Editing a nanobody against a nuclear transport factor 2 family protein

The target is a nuclear transport factor 2 family protein from Acidimicrobiia, possibly a single domain of it. Its site spans helices, strands and loops, mixing hydrophobic side chains with charged ones.

Target sequence: MREDAAMAGDTGGEHAASRNETSAESVVRAYWERVWLERDLDALEDLIADPLVRHTAEGTLSLTRREFRLRLADAFEMVRATEVSIDAITADGPTVWIRLTLRGVSLATAAPMSLAWLAQYRIEAGRIAELWALHQPGTDWSTR

Starting nanobody: EVQLVESGGGLVQAGGSLRLSCVASGIAYTFQFAAWYRQPPGNERDWVATIYGDRLEYADSVKGRFTVSRDNAKNTLYLQMNSLEPEDTATYYCWDFFLGIWGQGTLVTVSS

Numbering is sequential along each chain and follows no antibody scheme. At the start, the nanobody's CDR3 meets the target's helical residues W36, R71, D74, A75 and M78 and strand residues R54, L115, H135 and P137, while CDR2 lies along the target's stretch from T109 to S114. All structures and outcomes here are computed, with no affinity measurements behind them. Each round edits the best design so far, called the reference.

1. What happens when F98A removes an aromatic ring from CDR3? Prediction: the variant is expected to be a weaker binder. Alanine keeps the backbone hydrogen bond to target R54 but gives up the ring's contacts with target L115, H135 and P137. New contacts from binder F33 and F97 apparently cannot compensate, and F98 stays.

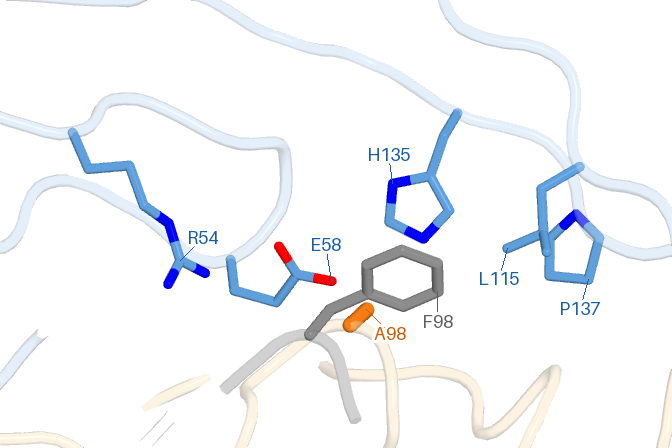
F98A near target R54, L115, H135 and P137, with the old side chain gray, the new one orange and target residues blue. Throughout, dashed lines are the polar contacts of just the one model drawn; some don't hold up in repeat predictions, and the text doesn't count them.

2. How does a smaller ring fare in CDR3, with W95F? Prediction: the edit is expected to enhance affinity. Both rings rest against target D74, A75 and M78. Binder F97 gains target M78 and V79, which binder Y37 and F33 respectively lose, and binder I101 reaches target R71. The benefit may come from this repacking. The variant becomes the reference.

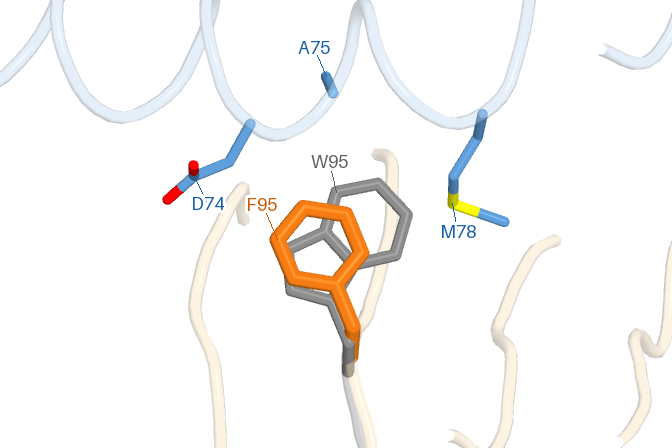
W95F beside target D74, A75 and M78.

3. What follows when I27K/L99T makes two hydrophobic positions polar? Prediction: this is a better predicted binder. In CDR1, position 27 lets go of target E58. In CDR3, T99 keeps leucine's contact with target E58 and backbone hydrogen bond to target R71, and adds target L61. Binder Q32 gains hydrogen bonds to target E58 and H135. Neither edit can be credited alone, and both are carried forward.

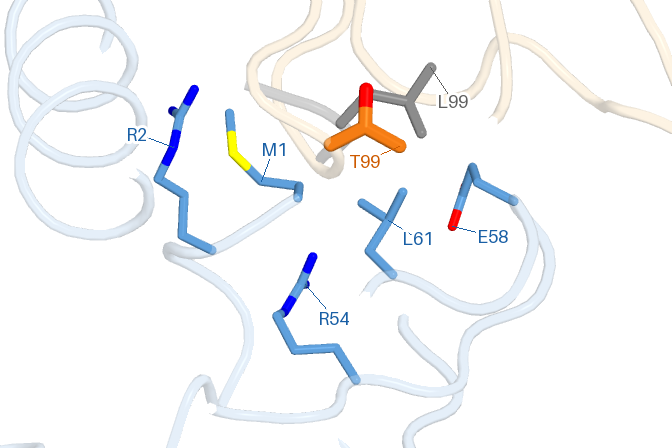
L99T with target R54, E58 and L61.

4. What about A35W/Y52Q, enlarging a CDR1 residue while removing a CDR2 ring? Prediction: the pair is expected to reduce affinity greatly. Binder A35 only grazes target M78, whereas tryptophan presses on M78 and V79. Glutamine keeps target P137 but loses tyrosine's contacts with target M113, L115 and G138 and its hydrogen bonds to the S114 and G138 backbones. Crowding at 35 is plausible, though this round cannot separate the edits. Both are dropped.

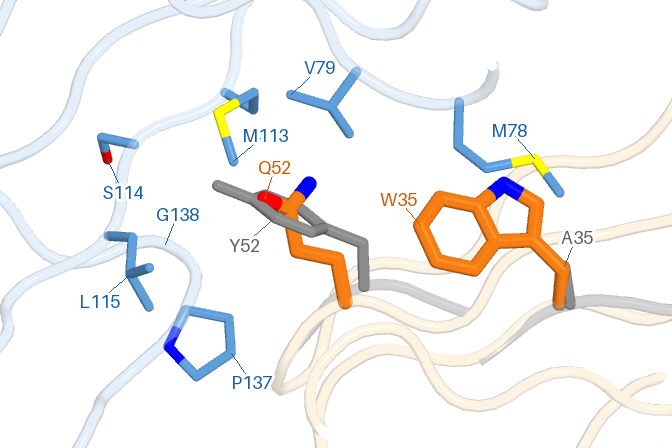
A35W/Y52Q among target M78, V79, M113, S114, P137 and G138.

5. Where does R55P/G100V take the design? Prediction: it is expected to be a much weaker binder. Proline in CDR2 loses arginine's hydrogen bond to the backbone of target P112. Valine in CDR3 leans on target R71, which glycine scarcely reaches. Both edits restrict the backbone, so either loop shape or the lost bond could be responsible. The reference stands.

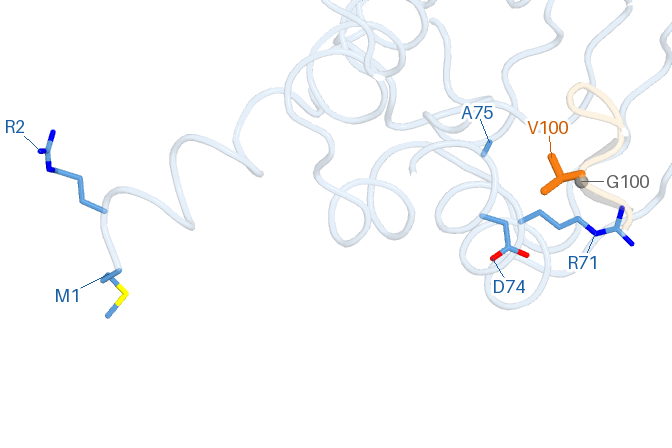
G100V beside target R71, D74 and A75.

6. What does A28S/F97W do, adding a hydroxyl in CDR1 and a larger ring in CDR3? Prediction: the pair is predicted to be neutral. Position 28 just brushes target A57 either way. W97 retains target W36, A75, M78 and V79, loses L115 and forms a hydrogen bond to the A75 backbone, while binder F95 loses target A75. Gains and losses may cancel, and neither edit is kept.

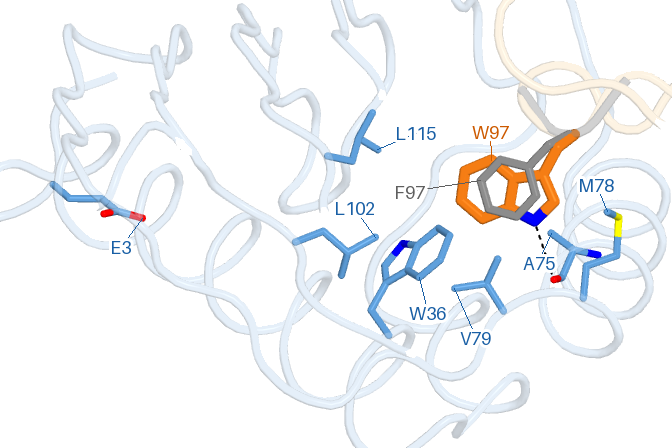
F97W with target W36, A75, M78, V79 and L115.

7. And tyrosine at that CDR3 position, F97Y? Prediction: this is a far poorer predicted binder. The ring holds target A75 and M78 but loses W36, V79 and L115, and binder F95 comes away from target A75 and M78. A hydroxyl at the ring's tip probably suits this hydrophobic patch badly, whereas tryptophan's polar group can find a partner. F97 remains.

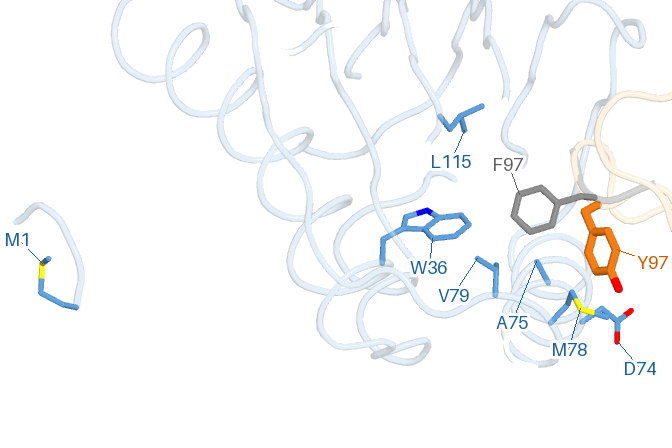
F97Y with target W36, A75, M78, V79 and L115.

8. How does an aliphatic side chain compare with an aromatic one in CDR1, with F33L? Prediction: affinity is expected to stay about the same. Leucine maintains contact with target M78 and L115 while releasing V79 and M113. Partial hydrophobic coverage seems sufficient here, but the reference keeps F33.

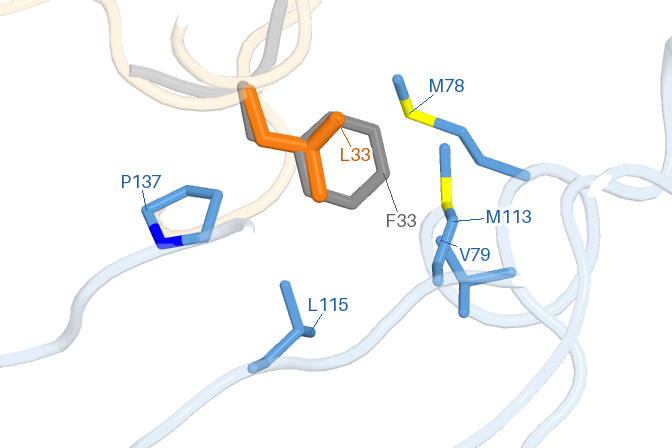
F33L near target M78, V79, M113 and L115.

9. What comes of placing an acid in CDR3, with G100D? Prediction: the edit is predicted to be strongly deleterious. Where glycine hardly meets the target, aspartate lies against target R71 and D74, bringing its negative charge close to that of D74. Binder Q32 also loses its hydrogen bonds to the target. Repulsion may add to the cost of replacing a small, flexible residue. G100 is retained.

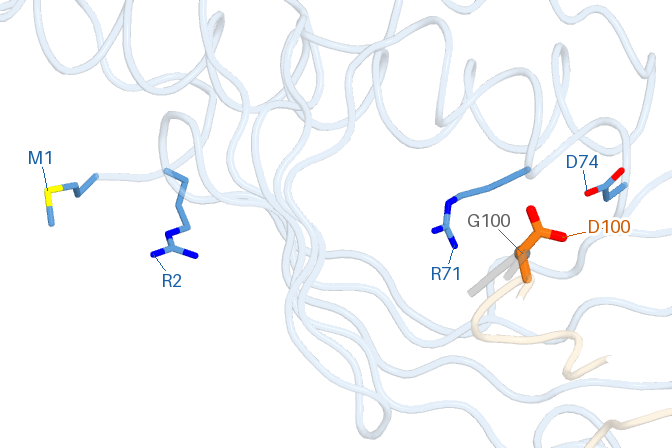
G100D beside target R71 and D74.

10. How does CDR1 respond to A28R/Q32A? Prediction: the combination is predicted to be neutral. Arginine, like alanine, only skims target A57. A32 still touches target P137 but cannot make glutamine's hydrogen bonds to target E58 and H135. Those bonds may be worth little, since water can satisfy the same groups. The reference is unchanged.

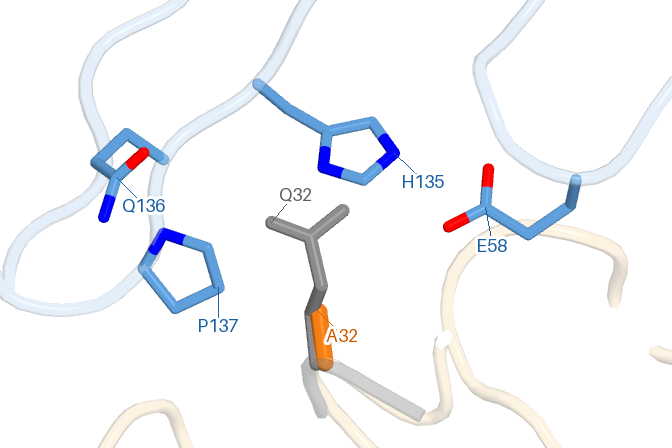
Q32A with target E58, H135 and P137.

11. What if F95W restores the original tryptophan, now alongside binder K27 and T99? Prediction: the variant is expected to be a stronger binder. Position 95 still covers target D74, A75 and M78. Binder Y37 regains target M78 as binder F97 loses it, and binder W102 settles against target D74. The opposite swap is favored in round 2, so the intervening edits may matter, though the contacts do not explain the reversal. This becomes the reference.

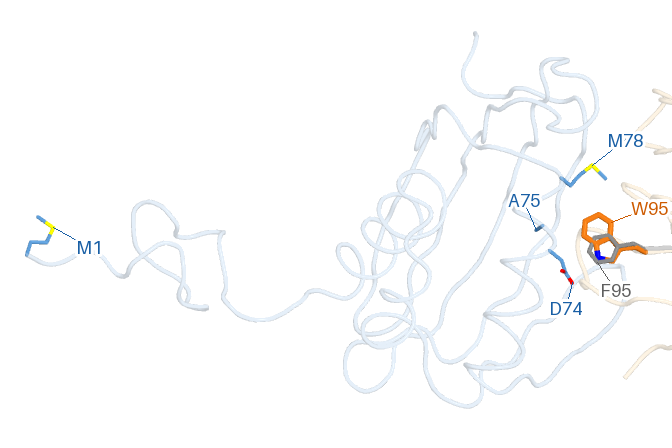
F95W beside target D74, A75 and M78.

12. What is the effect of two hydrophobic swaps, F33V/I101L? Prediction: together they are expected to reduce affinity. Valine keeps target M78 and picks up P137 but loses V79 and M113. Position 101 in CDR3 stays at the margin of the interface. Binder E1 loses a salt bridge with target R71, and binder Y37 and F98 lose target M78 and W117, respectively. The cost cannot be assigned to one edit, and neither is adopted.

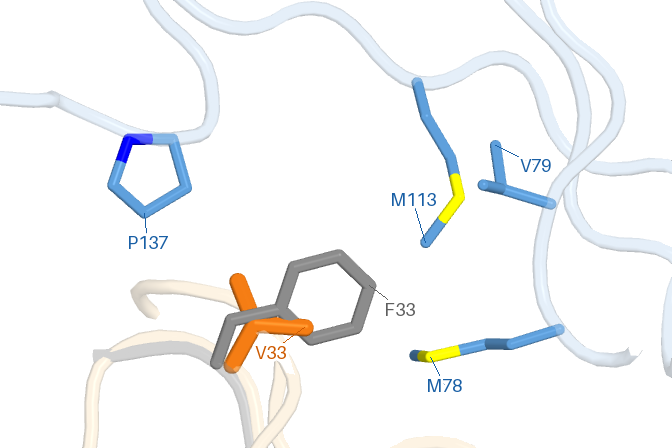
F33V near target M78, V79, M113 and P137.

13. What does removing a hydroxyl from CDR2 do, with Y52F? Prediction: this is a comparable predicted binder. The hydrogen bonds to the backbones of target S114 and G138 disappear, while the ring stays on target M113, P137 and G138 and adds L115. The hydroxyl appears dispensable, although the reference keeps Y52.

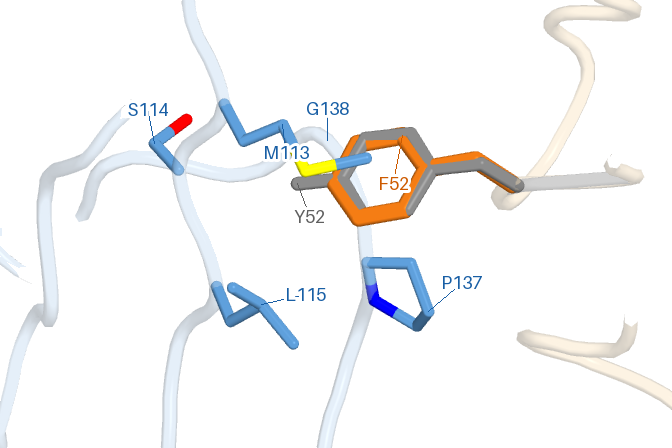
Y52F with target M113, S114, L115, P137 and G138.

14. How does a positive charge fare in CDR3, with G100R? Prediction: the result is a poorer predicted binder. Arginine stretches across target R71, L72 and A75, well beyond glycine's reach, but approaches the like charge of target R54. Binder T99 also loses target L61. Since both charges fare worse, glycine's size or flexibility is probably what suits this spot, and it stays.

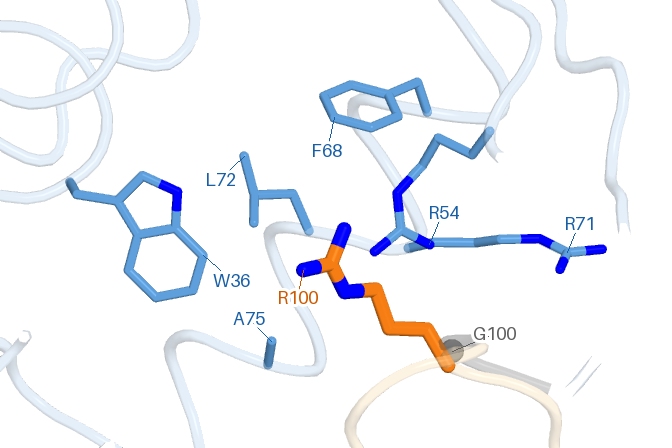
G100R among target R54, R71, L72 and A75.

15. What happens with lysine in place of a CDR3 ring, F98K? Prediction: a large reduction in affinity is expected. In the reference, F98 nestles against target L115, W117, H135 and P137. The variant cannot be placed reliably on the target, so its contacts are unknown. Taken with the alanine result, this suggests that the patch favors a large nonpolar ring. The edit is discarded.

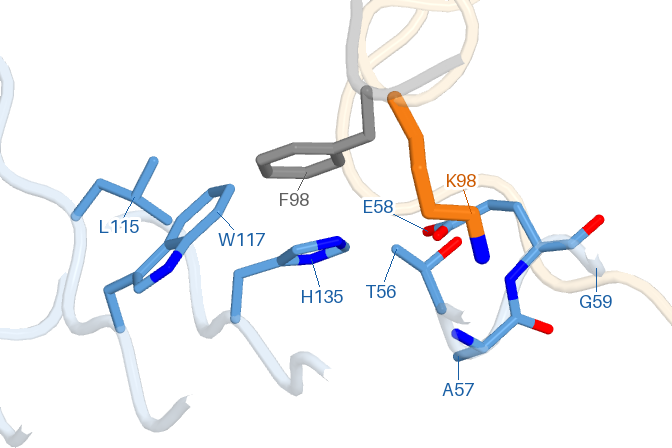
F98K laid onto the reference pose, near target E58, L115, W117 and H135.

16. What does A28R do by itself? Prediction: it is predicted to be neutral. Either side chain makes only glancing contact with target A57. This agrees with the paired edits at this CDR1 position, which seems to lie outside the working interface. A28 stays.

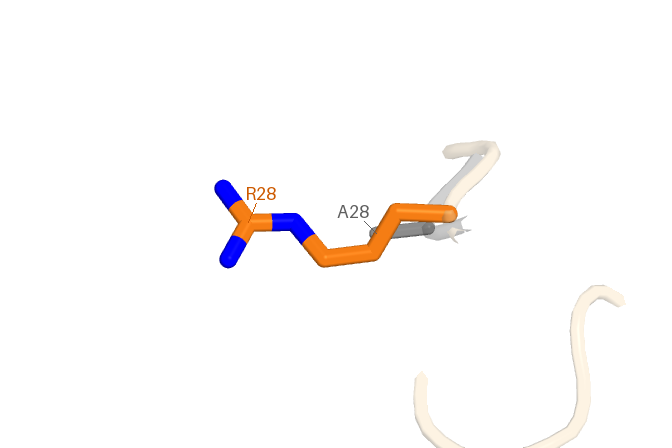
A28R, with no target residue close enough to be drawn.

17. How does a branched aliphatic residue serve in CDR2, with Y52I? Prediction: little change in affinity is expected. Isoleucine retains target P137 but loses M113, G138 and the hydrogen bonds to the target backbone. The contacts do not explain this tolerance. Glutamine shows similar losses in round 4, which casts suspicion on A35W there, although glutamine's polarity could also matter. The reference holds.

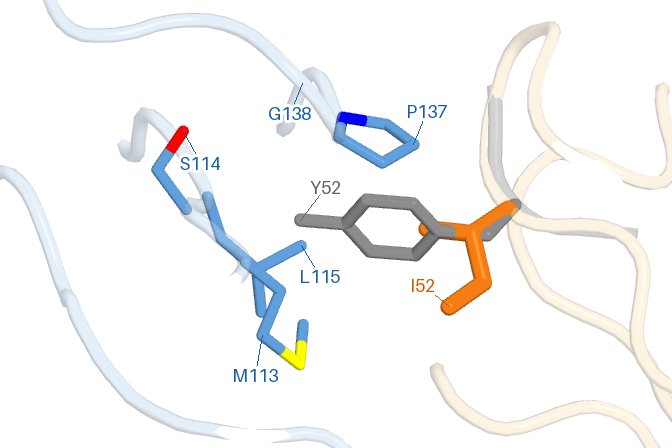
Y52I with target M113, S114, L115, P137 and G138.

The best design overall comes from round 11. It differs from the start only by I27K/L99T and is a far better predicted binder, with a confidently modelled interface.

Final nanobody: EVQLVESGGGLVQAGGSLRLSCVASGKAYTFQFAAWYRQPPGNERDWVATIYGDRLEYADSVKGRFTVSRDNAKNTLYLQMNSLEPEDTATYYCWDFFTGIWGQGTLVTVSS

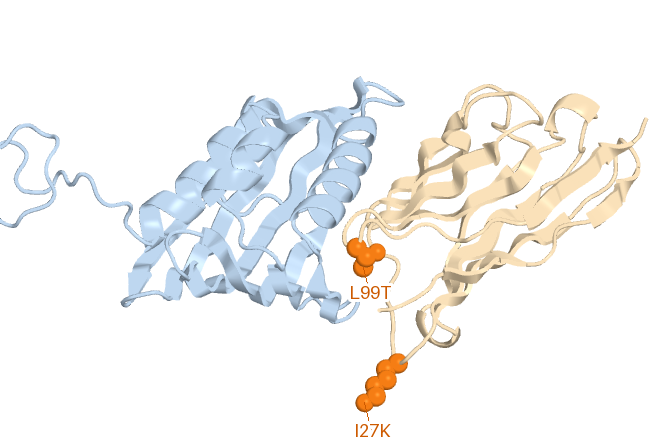
The final complex, with the target pale blue, the binder pale orange and the I27K/L99T side chains as orange spheres.

What, then, does this target want? The predictions favor an aromatic CDR3: F98 against target L115, W117, H135 and P137, phenylalanine or tryptophan at 97 against target W36, A75 and V79, and a ring at 95 over target D74, A75 and M78. They favor K27 and T99 as a pair, with T99 beside target E58 and L61, and in that setting they prefer tryptophan at 95. Glycine is the best residue tried at 100.

Around this core, the predictions accept phenylalanine or leucine at binder position 33 and tyrosine, phenylalanine or isoleucine at 52, while positions 28 and 32 appear permissive. They disfavor alanine or lysine at 98, tyrosine at 97, and either charge at 100, where the target offers a like charge to each. The pairs A35W/Y52Q, R55P/G100V and F33V/I101L are also predicted to be deleterious.